# Side-chain replacements in a nanobody directed at TnpB

The target is the IS66 family insertion sequence element accessory protein TnpB.

Target sequence: MEPWIMLFNSFSGLHVYLYRQPTDMRKSFEGLSGIVSSALDANPLSGDVFVFLNKRRDRIKLMLWDRDGFWIFYKRLEKGTFQLPAIDSSMDAVELSYDMLWLMIAGIDSNFIKRRPRYVLKNGTTC

Starting nanobody, numbered sequentially along the chain: QVQLVESGGGLVQPGRSLRLSCAASGYTFSSFGMAWYRQAPGKQRELVASIGRNKPPKYADSVKGRFTISRDNGKNTVYLQMNSLKPEDTAVYYCNVKGFDYWGQGTQVTVSS

Structure prediction before any mutation:
């Protein structure tokens, strides 16, 4: 089983937050958790996924606290860039849906995708 | 899903007090800062007060000394105590998860004779 498939399935029940400011990818555990705690005034130990991109948008880090430690998942594109979703907000962080995160990682331009209607159950709380 | 529900707004006379509440759910409340914003008709939304996870409260200059923000992590609730209300405090007040794009529906505060 591919490790990254299992990883992304684990994210489907978590809040995923994109930090919108360019981030220096030399930052690791202390630097990235420092952004979460000081710039976002949030708890880096919350168990949520925090996503960071560099200025060129060819490097991405995803960080989360998992029971007794941090995970950082780091990907460098050898060609191309990650496409930021079109977001009408002035806030420093925005929540990404699991679908939007997948599209961004897969290199699919979410700005040109039209979501088709689907039936939604009345008590469908999605985690 | 994140939900923020404001309450406590109303019509009051100048010089009186109101206490706004914002009940939060759908996320770990204690892990984030909270803020109150307000928006008067025809004006841009402005920060009124914020309170950090571990940082002291901050206030807009126009409300310092009159408004107090507080939080109760046991009740997942943030409060705005508004004393010495003035007509210029008339606005829709919004609860916000500080720094994030999560907003309540707002509660109307009207200060008028």
């Amino acid at each position: 089983m591919e490790p990254w498939i299992m990883l992304f399935n684990s994210f489907s029940g978590l809040h995923v937050y994109l930090y919108r400011q360019p981030t220096d990818m030399r930052k690791s555990f202390e630097g990235l958790s420092g952004i979460v705690s000081s710039a976002l005034d949030a708890n880096p130990l919350s168990g949520d996924v925090f996503v960071f991109l560099n200025k060129r948008r060819d490097r991405i880090k995803l960080m989360l606290w998992d029971r007794d430690g941090f995970w950082i998942f780091y990907k460098r594109l050898e060609k191309g860039t990650f496409q930021l979703p079109a977001i009408d907000s002035s806030m420093d962080a925005v929540e990404l849906s699991y679908d939007m995160l997948w599209l961004m990682i897969a290199g699919i331009d979410s700005n040109f995708i039209k979501r088709r209607p689907r039936y939604v159950l009345k008590n469908g709380t999605t985690c | 899903q994140v939900q923020l529900v404001e309450s406590g707004g109303g019509l009051v006379q100048p010089g009186r007090s109101l206490r706004l509440s914002c009940a939060a759910s759908g996320y770990t409340f204690s892990s984030f800062g909270m803020a109150w914003y307000r928006q008067a008709p025809g004006k841009q939304r402005e920060l009124v007060a914020s309170i950090g996870r571990n940082k002291p409260p901050k206030y807009a200059d126009s409300v310092k000394g009159r408004f107090t923000i507080s939080r109760d992590n046991g009740k997942n609730t943030v409060y705005l105590q508004m004393n010495s209300l003035k007509p210029e405090d008339t606005a829709v007040y919004y609860c916000n998860v500080k720094g994030f794009d999560y907003w309540g529906q707002g509660t109307q505060v009207t200060v008028s004779s």

All structures and binding outcomes described here come from computation, not from experiment.

## 1. F to H at position 32

When F is replaced by H at position 32, in CDR1, predicted binding strengthens. F32 lies against the target's Y17 and A42, whereas H32 touches only Y17, and the binder's D101 gains contact with the target's M91. A more polar ring may suit this site, although the contacts do not settle the cause. This design becomes the parent sequence, the best so far and the basis for further replacements.

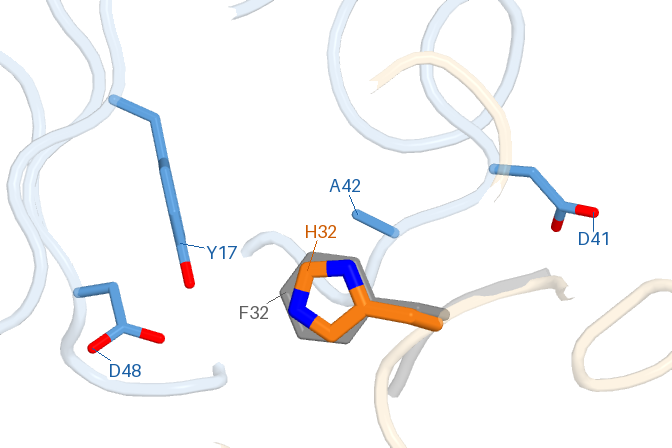
F to H at position 32 beside the target's Y17, D41, A42 and D48, with the old side chain gray, the new one orange and target residues blue. These views use one predicted model apiece and draw its polar contacts as dashes; some don't hold up in repeat predictions, and the text doesn't count them.

## 2. K to L at position 55

With K to L at position 55, in CDR2, modelled binding deteriorates sharply against the parent sequence. K55 only grazes the target's S37, S38 and D41, yet the variant has no reliable bound arrangement. A positive, polar side chain may be preferred near the acidic D41, but such light contacts hardly explain so large a loss.

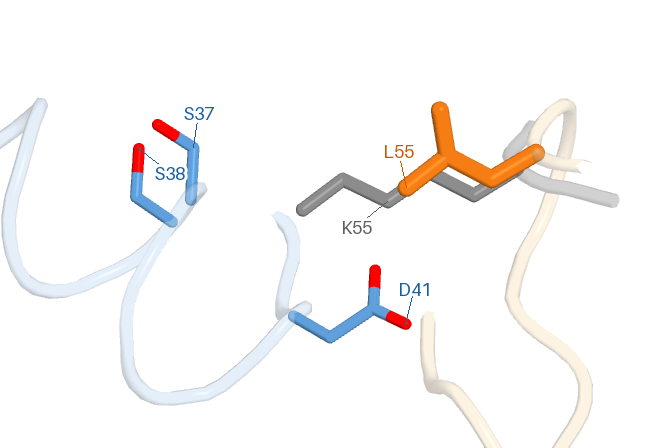
K to L at position 55, overlaid on the parent's pose, with the target's S37, S38 and D41.

## 3. Y to D at position 102

Y to D at position 102, in CDR3, gives a much worse predicted binder. Y102 rests against the target's Y17 and E95 and hydrogen bonds to E95, while the variant cannot be placed with confidence. Aspartate probably fails on two counts, removing the ring and bringing a negative charge close to a glutamate.

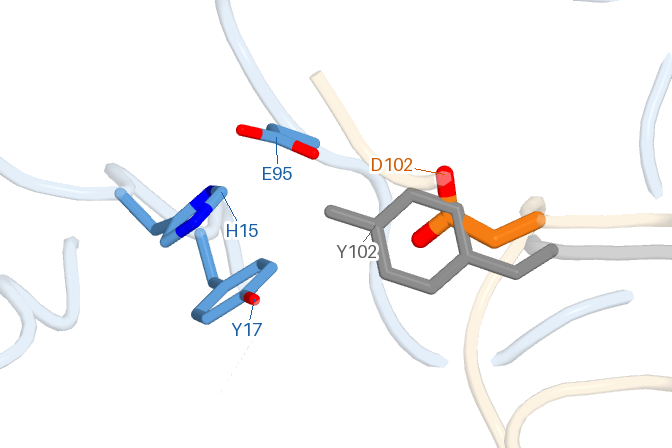
Y to D at position 102, with the target's H15, Y17 and E95.

## 4. D to W at position 101

The binder bearing D to W at position 101, in CDR3, is predicted to fall far below the parent sequence. D101 hydrogen bonds to the target's S89, touches S89, M91 and V94, and pairs through its backbone with A93. No dependable complex emerges with tryptophan, which may be too bulky and cannot reproduce the carboxylate's hydrogen bonding.

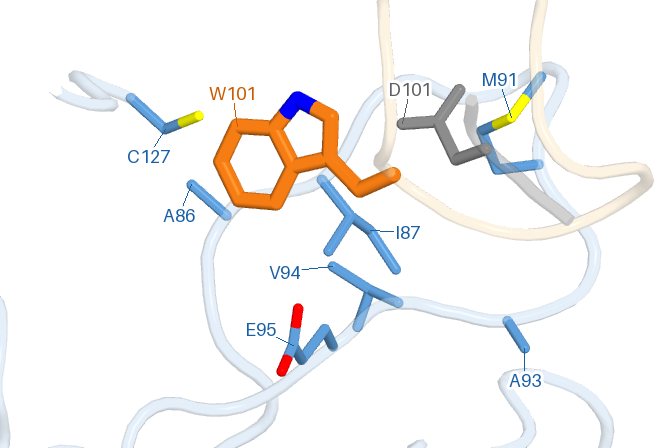
D to W at position 101, with the target's A86, I87, M91, A93, V94, E95 and C127.

## 5. Y to H at position 27

When Y is replaced by H at position 27, in CDR1, binding is expected to weaken greatly. Y27 makes only marginal contact with the target's H15, so the interface does not explain why the variant's placement becomes uncertain. One possibility is that a large, hydrophobic ring supports the shape of CDR1.

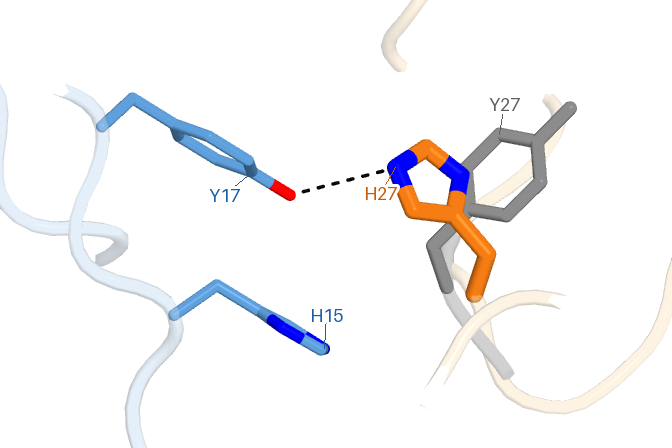
Y to H at position 27, with the target's H15 and Y17.

## 6. S to D at position 31

With S to D at position 31, in CDR1, computed binding improves greatly. In the parent sequence, S31 forms only a backbone hydrogen bond with the target's N43. D31 keeps it, adds a side-chain hydrogen bond to N43, and lies against both N43 and S46. The binder's R53 also gains contact with the target's D41. A carboxylate is a good acceptor for an asparagine amide, which plausibly secures this polar loop. D31 joins H32 in the parent sequence.

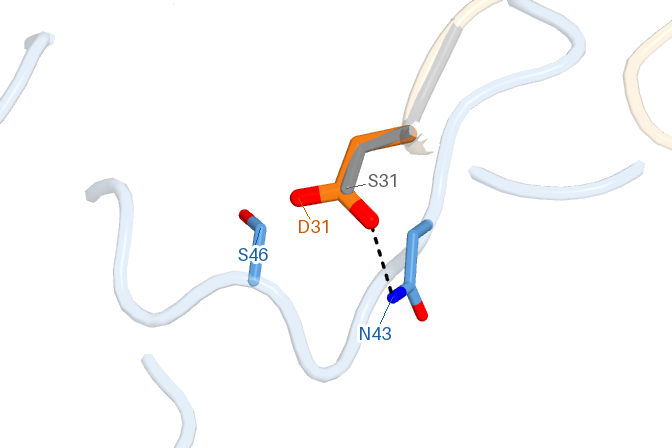
S to D at position 31, with the target's N43 and S46.

## 7. D to Y at position 101

D to Y at position 101 gives a worse predicted binder. Y101 retains the backbone bond with the target's A93 and still touches S89, but loses the hydrogen bond to S89 and the contacts with M91 and V94. A new bond from the binder's K55 to the backbone of the target's S38 does not compensate. The short acid appears to fit better than a ring.

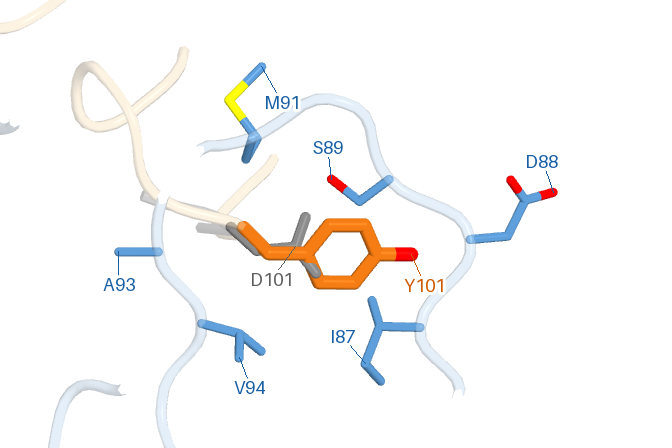
D to Y at position 101, with the target's I87, D88, S89, M91, A93 and V94.

## 8. G to R at position 33

The binder bearing G to R at position 33, in CDR1, performs far worse than the parent sequence in the prediction. G33 forms a backbone-to-backbone hydrogen bond with the target's D41, and the variant has no credible binding geometry. Arginine could in principle pair with that acid, but the close approach of the two main chains probably leaves it no room.

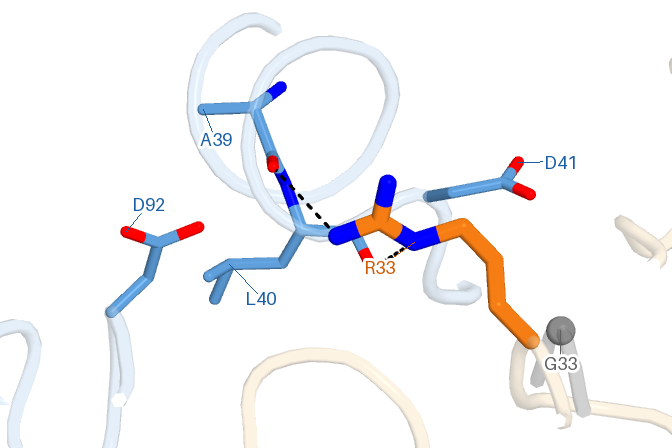
G to R at position 33, with the target's A39, L40, D41 and D92.

## 9. F to N at position 100

When F is replaced by N at position 100, in CDR3, predicted binding weakens severely. F100 occupies a largely hydrophobic patch formed by the target's Y17, L40, A42 and A93. With asparagine the complex is no longer confidently modelled, presumably because a small polar amide covers this surface poorly and is costly to bury.

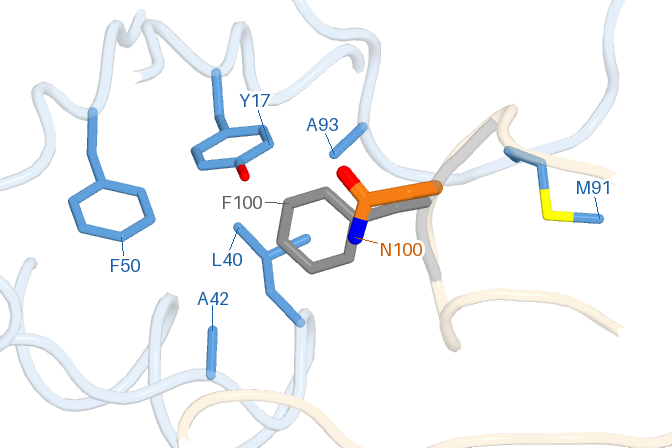
F to N at position 100, with the target's Y17, L40, A42, F50, M91 and A93.

## 10. F to L at position 100

With F to L at position 100, modelled binding declines. L100 reaches the target's Y17 and A93 but no longer L40 or A42. The binder's R53 also loses its side-on contact with the target's D41, and D101 its backbone bond with A93, while K55 gains a bond to the S38 backbone. Hydrophobicity seems to preserve the complex, but leucine spans too little of the patch.

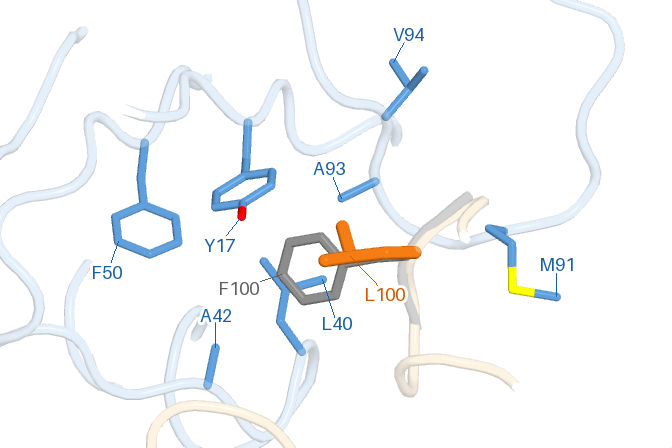
F to L at position 100, with the target's Y17, L40, A42, F50, M91, A93 and V94.

## 11. F to M at position 100

F to M at position 100 gives a poorer predicted binder than the parent sequence. Like leucine, M100 keeps the target's Y17 and A93 and gives up L40 and A42. The binder's R53 again fits less closely against D41, and K55 bonds to the S38 backbone. A flexible chain apparently cannot substitute for the broad face of a phenyl ring.

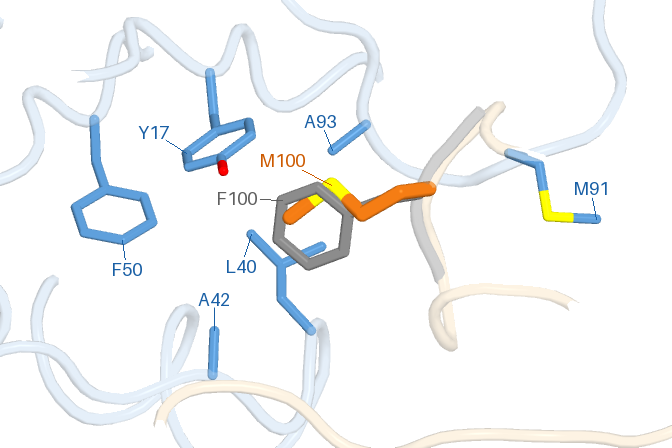
F to M at position 100, with the target's Y17, L40, A42, F50, M91 and A93.

## 12. G to K at position 99

The binder bearing G to K at position 99, in CDR3, is predicted to outperform the parent sequence. G99 contributes only backbone hydrogen bonds, with the target's D92 and A93. K99 preserves both, lies against L40 and D92, and forms a salt bridge with D92. Lysine probably suits the site because its aliphatic stem can cover the leucine while its amino group meets the acid. K99 is carried forward with D31 and H32.

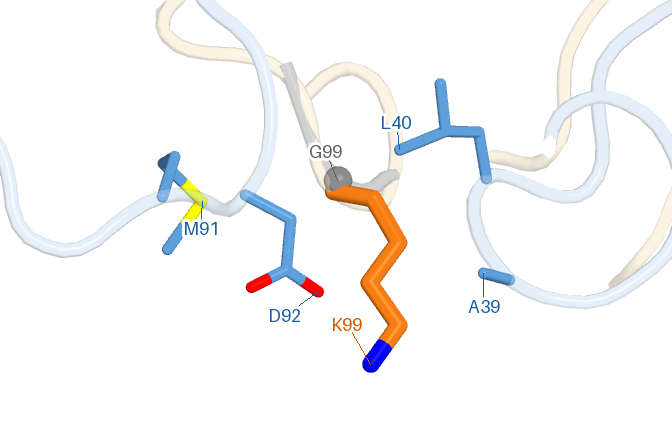
G to K at position 99, with the target's A39, L40, M91 and D92.

## 13. D to Y at position 101, with K99 present

When D is replaced by Y at position 101 in the new parent sequence, binding is expected to weaken. This time Y101 touches the target's I87, M91 and V94 and keeps the backbone bond with A93, but leaves S89 altogether. Both tyrosine designs lack the hydrogen bond to S89, which suggests that it is worth more than added hydrophobic contact.

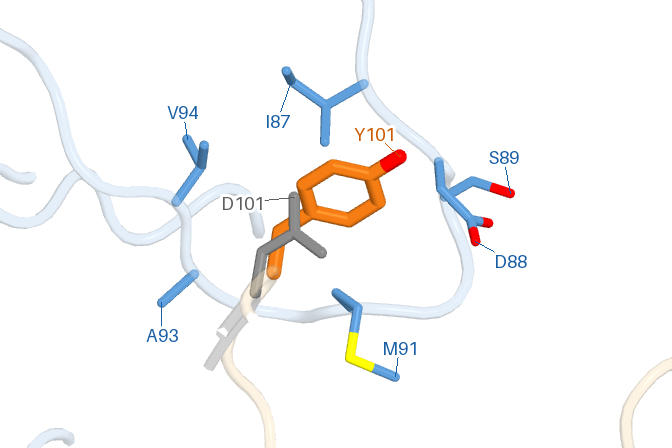
D to Y at position 101, with the target's I87, D88, S89, M91, A93 and V94.

## 14. F to N at position 100, with K99 present

With F to N at position 100, computed binding falls far below that of the parent sequence. Once the ring that covers the target's Y17, L40, A42 and A93 is removed, there is again no trustworthy bound model. The neighbouring salt bridge seems unable to make up for the lost hydrophobic anchor.

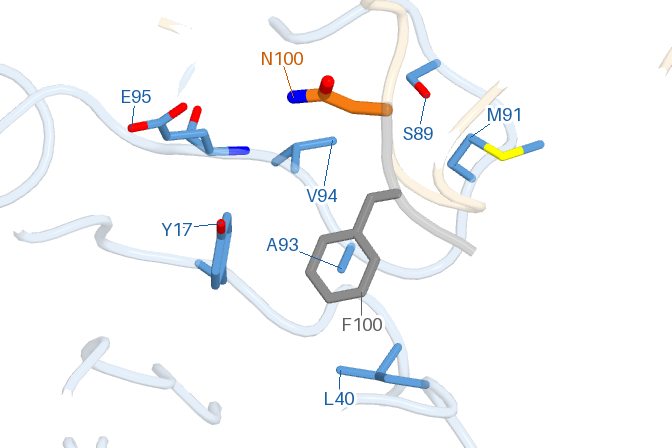
F to N at position 100, overlaid on the parent's pose, with the target's Y17, L40, S89, M91, A93, V94 and E95.

## 15. Y to F at position 27

Y to F at position 27 gives essentially no change in predicted binding. F27 brushes the target's H15 just as Y27 does. Together with the histidine design, this suggests that the six-membered ring matters and the hydroxyl does not. The parent sequence keeps Y27.

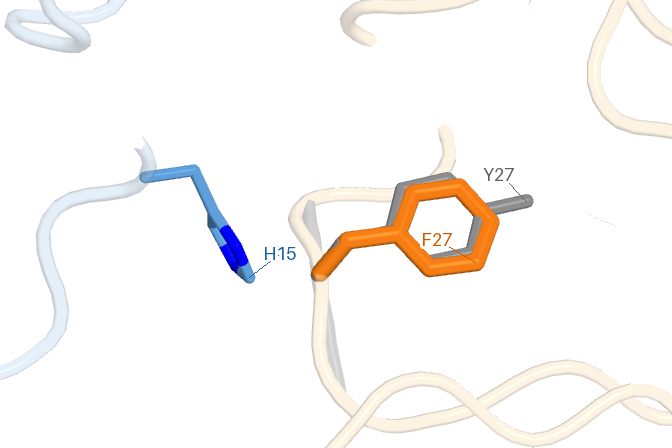
Y to F at position 27, with the target's H15.

## 16. R to L at position 53

The binder bearing R to L at position 53, in CDR2, is predicted to perform much like the parent sequence. L53 retains the backbone hydrogen bond to the target's D41 and the contacts with A42 and N43. It loses arginine's other contact with D41 and its bond to the A42 backbone, so the charged tip appears dispensable. R53 stays in place.

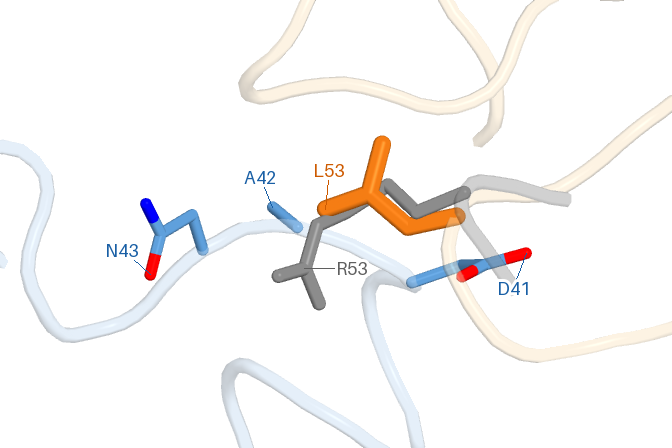
R to L at position 53, with the target's D41, A42 and N43.

## 17. K to R at position 55

When K is replaced by R at position 55, predicted binding remains about the same. Both side chains only skim the target's S37, S38 and D41. Tolerance of arginine but not leucine is consistent with a preference for positive charge, or simply for polarity. K55 is retained.

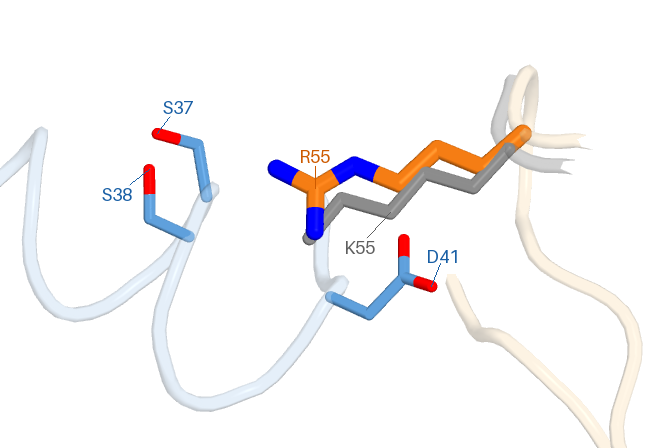
K to R at position 55, with the target's S37, S38 and D41.

## 18. F to H at position 100

With F to H at position 100, modelled binding deteriorates. H100 keeps the contacts with the target's Y17, L40 and A93 but loses A42, as leucine and methionine do. Its ring is smaller and more polar than that of phenylalanine and probably matches the patch less well, so F100 remains.

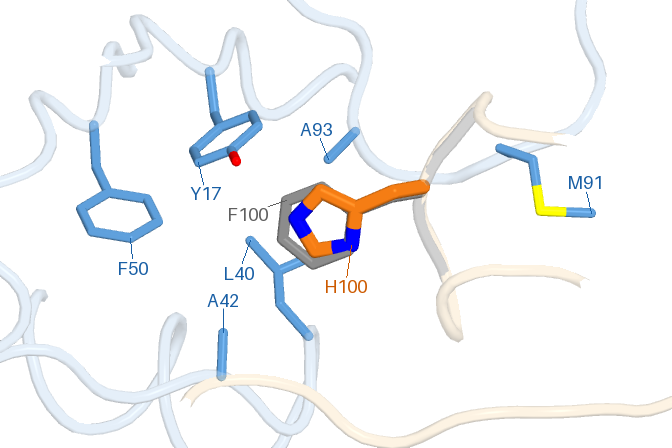
F to H at position 100, with the target's Y17, L40, A42, F50, M91 and A93.

## The best design and the preferences of the target

The best design overall is design 12, which combines F to H at position 32, S to D at position 31 and G to K at position 99. Its interface is confidently modelled, and its predicted binding is far better than that of the starting nanobody.

Final sequence: QVQLVESGGGLVQPGRSLRLSCAASGYTFSDHGMAWYRQAPGKQRELVASIGRNKPPKYADSVKGRFTISRDNGKNTVYLQMNSLKPEDTAVYYCNVKKFDYWGQGTQVTVSS

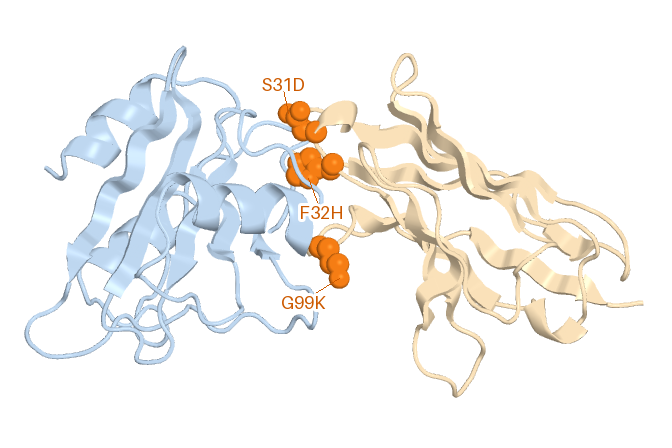
The whole final complex, with the target pale blue, the binder pale orange and the side chains that differ from the start as orange spheres.

The predictions favor a CDR3 built around a hydrophobic anchor with polar partners on either side. Binder position 100 is best served by phenylalanine, covering the target's Y17, L40, A42 and A93. Position 99 benefits from lysine paired with the target's D92, position 101 from a short acid bonded to S89, and position 102 from tyrosine against Y17 and E95. The binder's K98 forms a salt bridge with the target's D41 and its W103 touches M91, although neither is tested by replacement.

In CDR1, the predictions favor aspartate at position 31 for the target's N43 and S46, histidine at 32 beside Y17, glycine at 33 against D41, and tyrosine or phenylalanine at 27. In CDR2, position 53 accepts arginine or leucine, and position 55 either lysine or arginine.

They disfavor smaller or more polar residues at position 100, bulky rings at 101, an acid at 102, arginine at 33, histidine at 27 and leucine at 55. The last two show that a residue can matter to predicted binding even when it scarcely meets the target.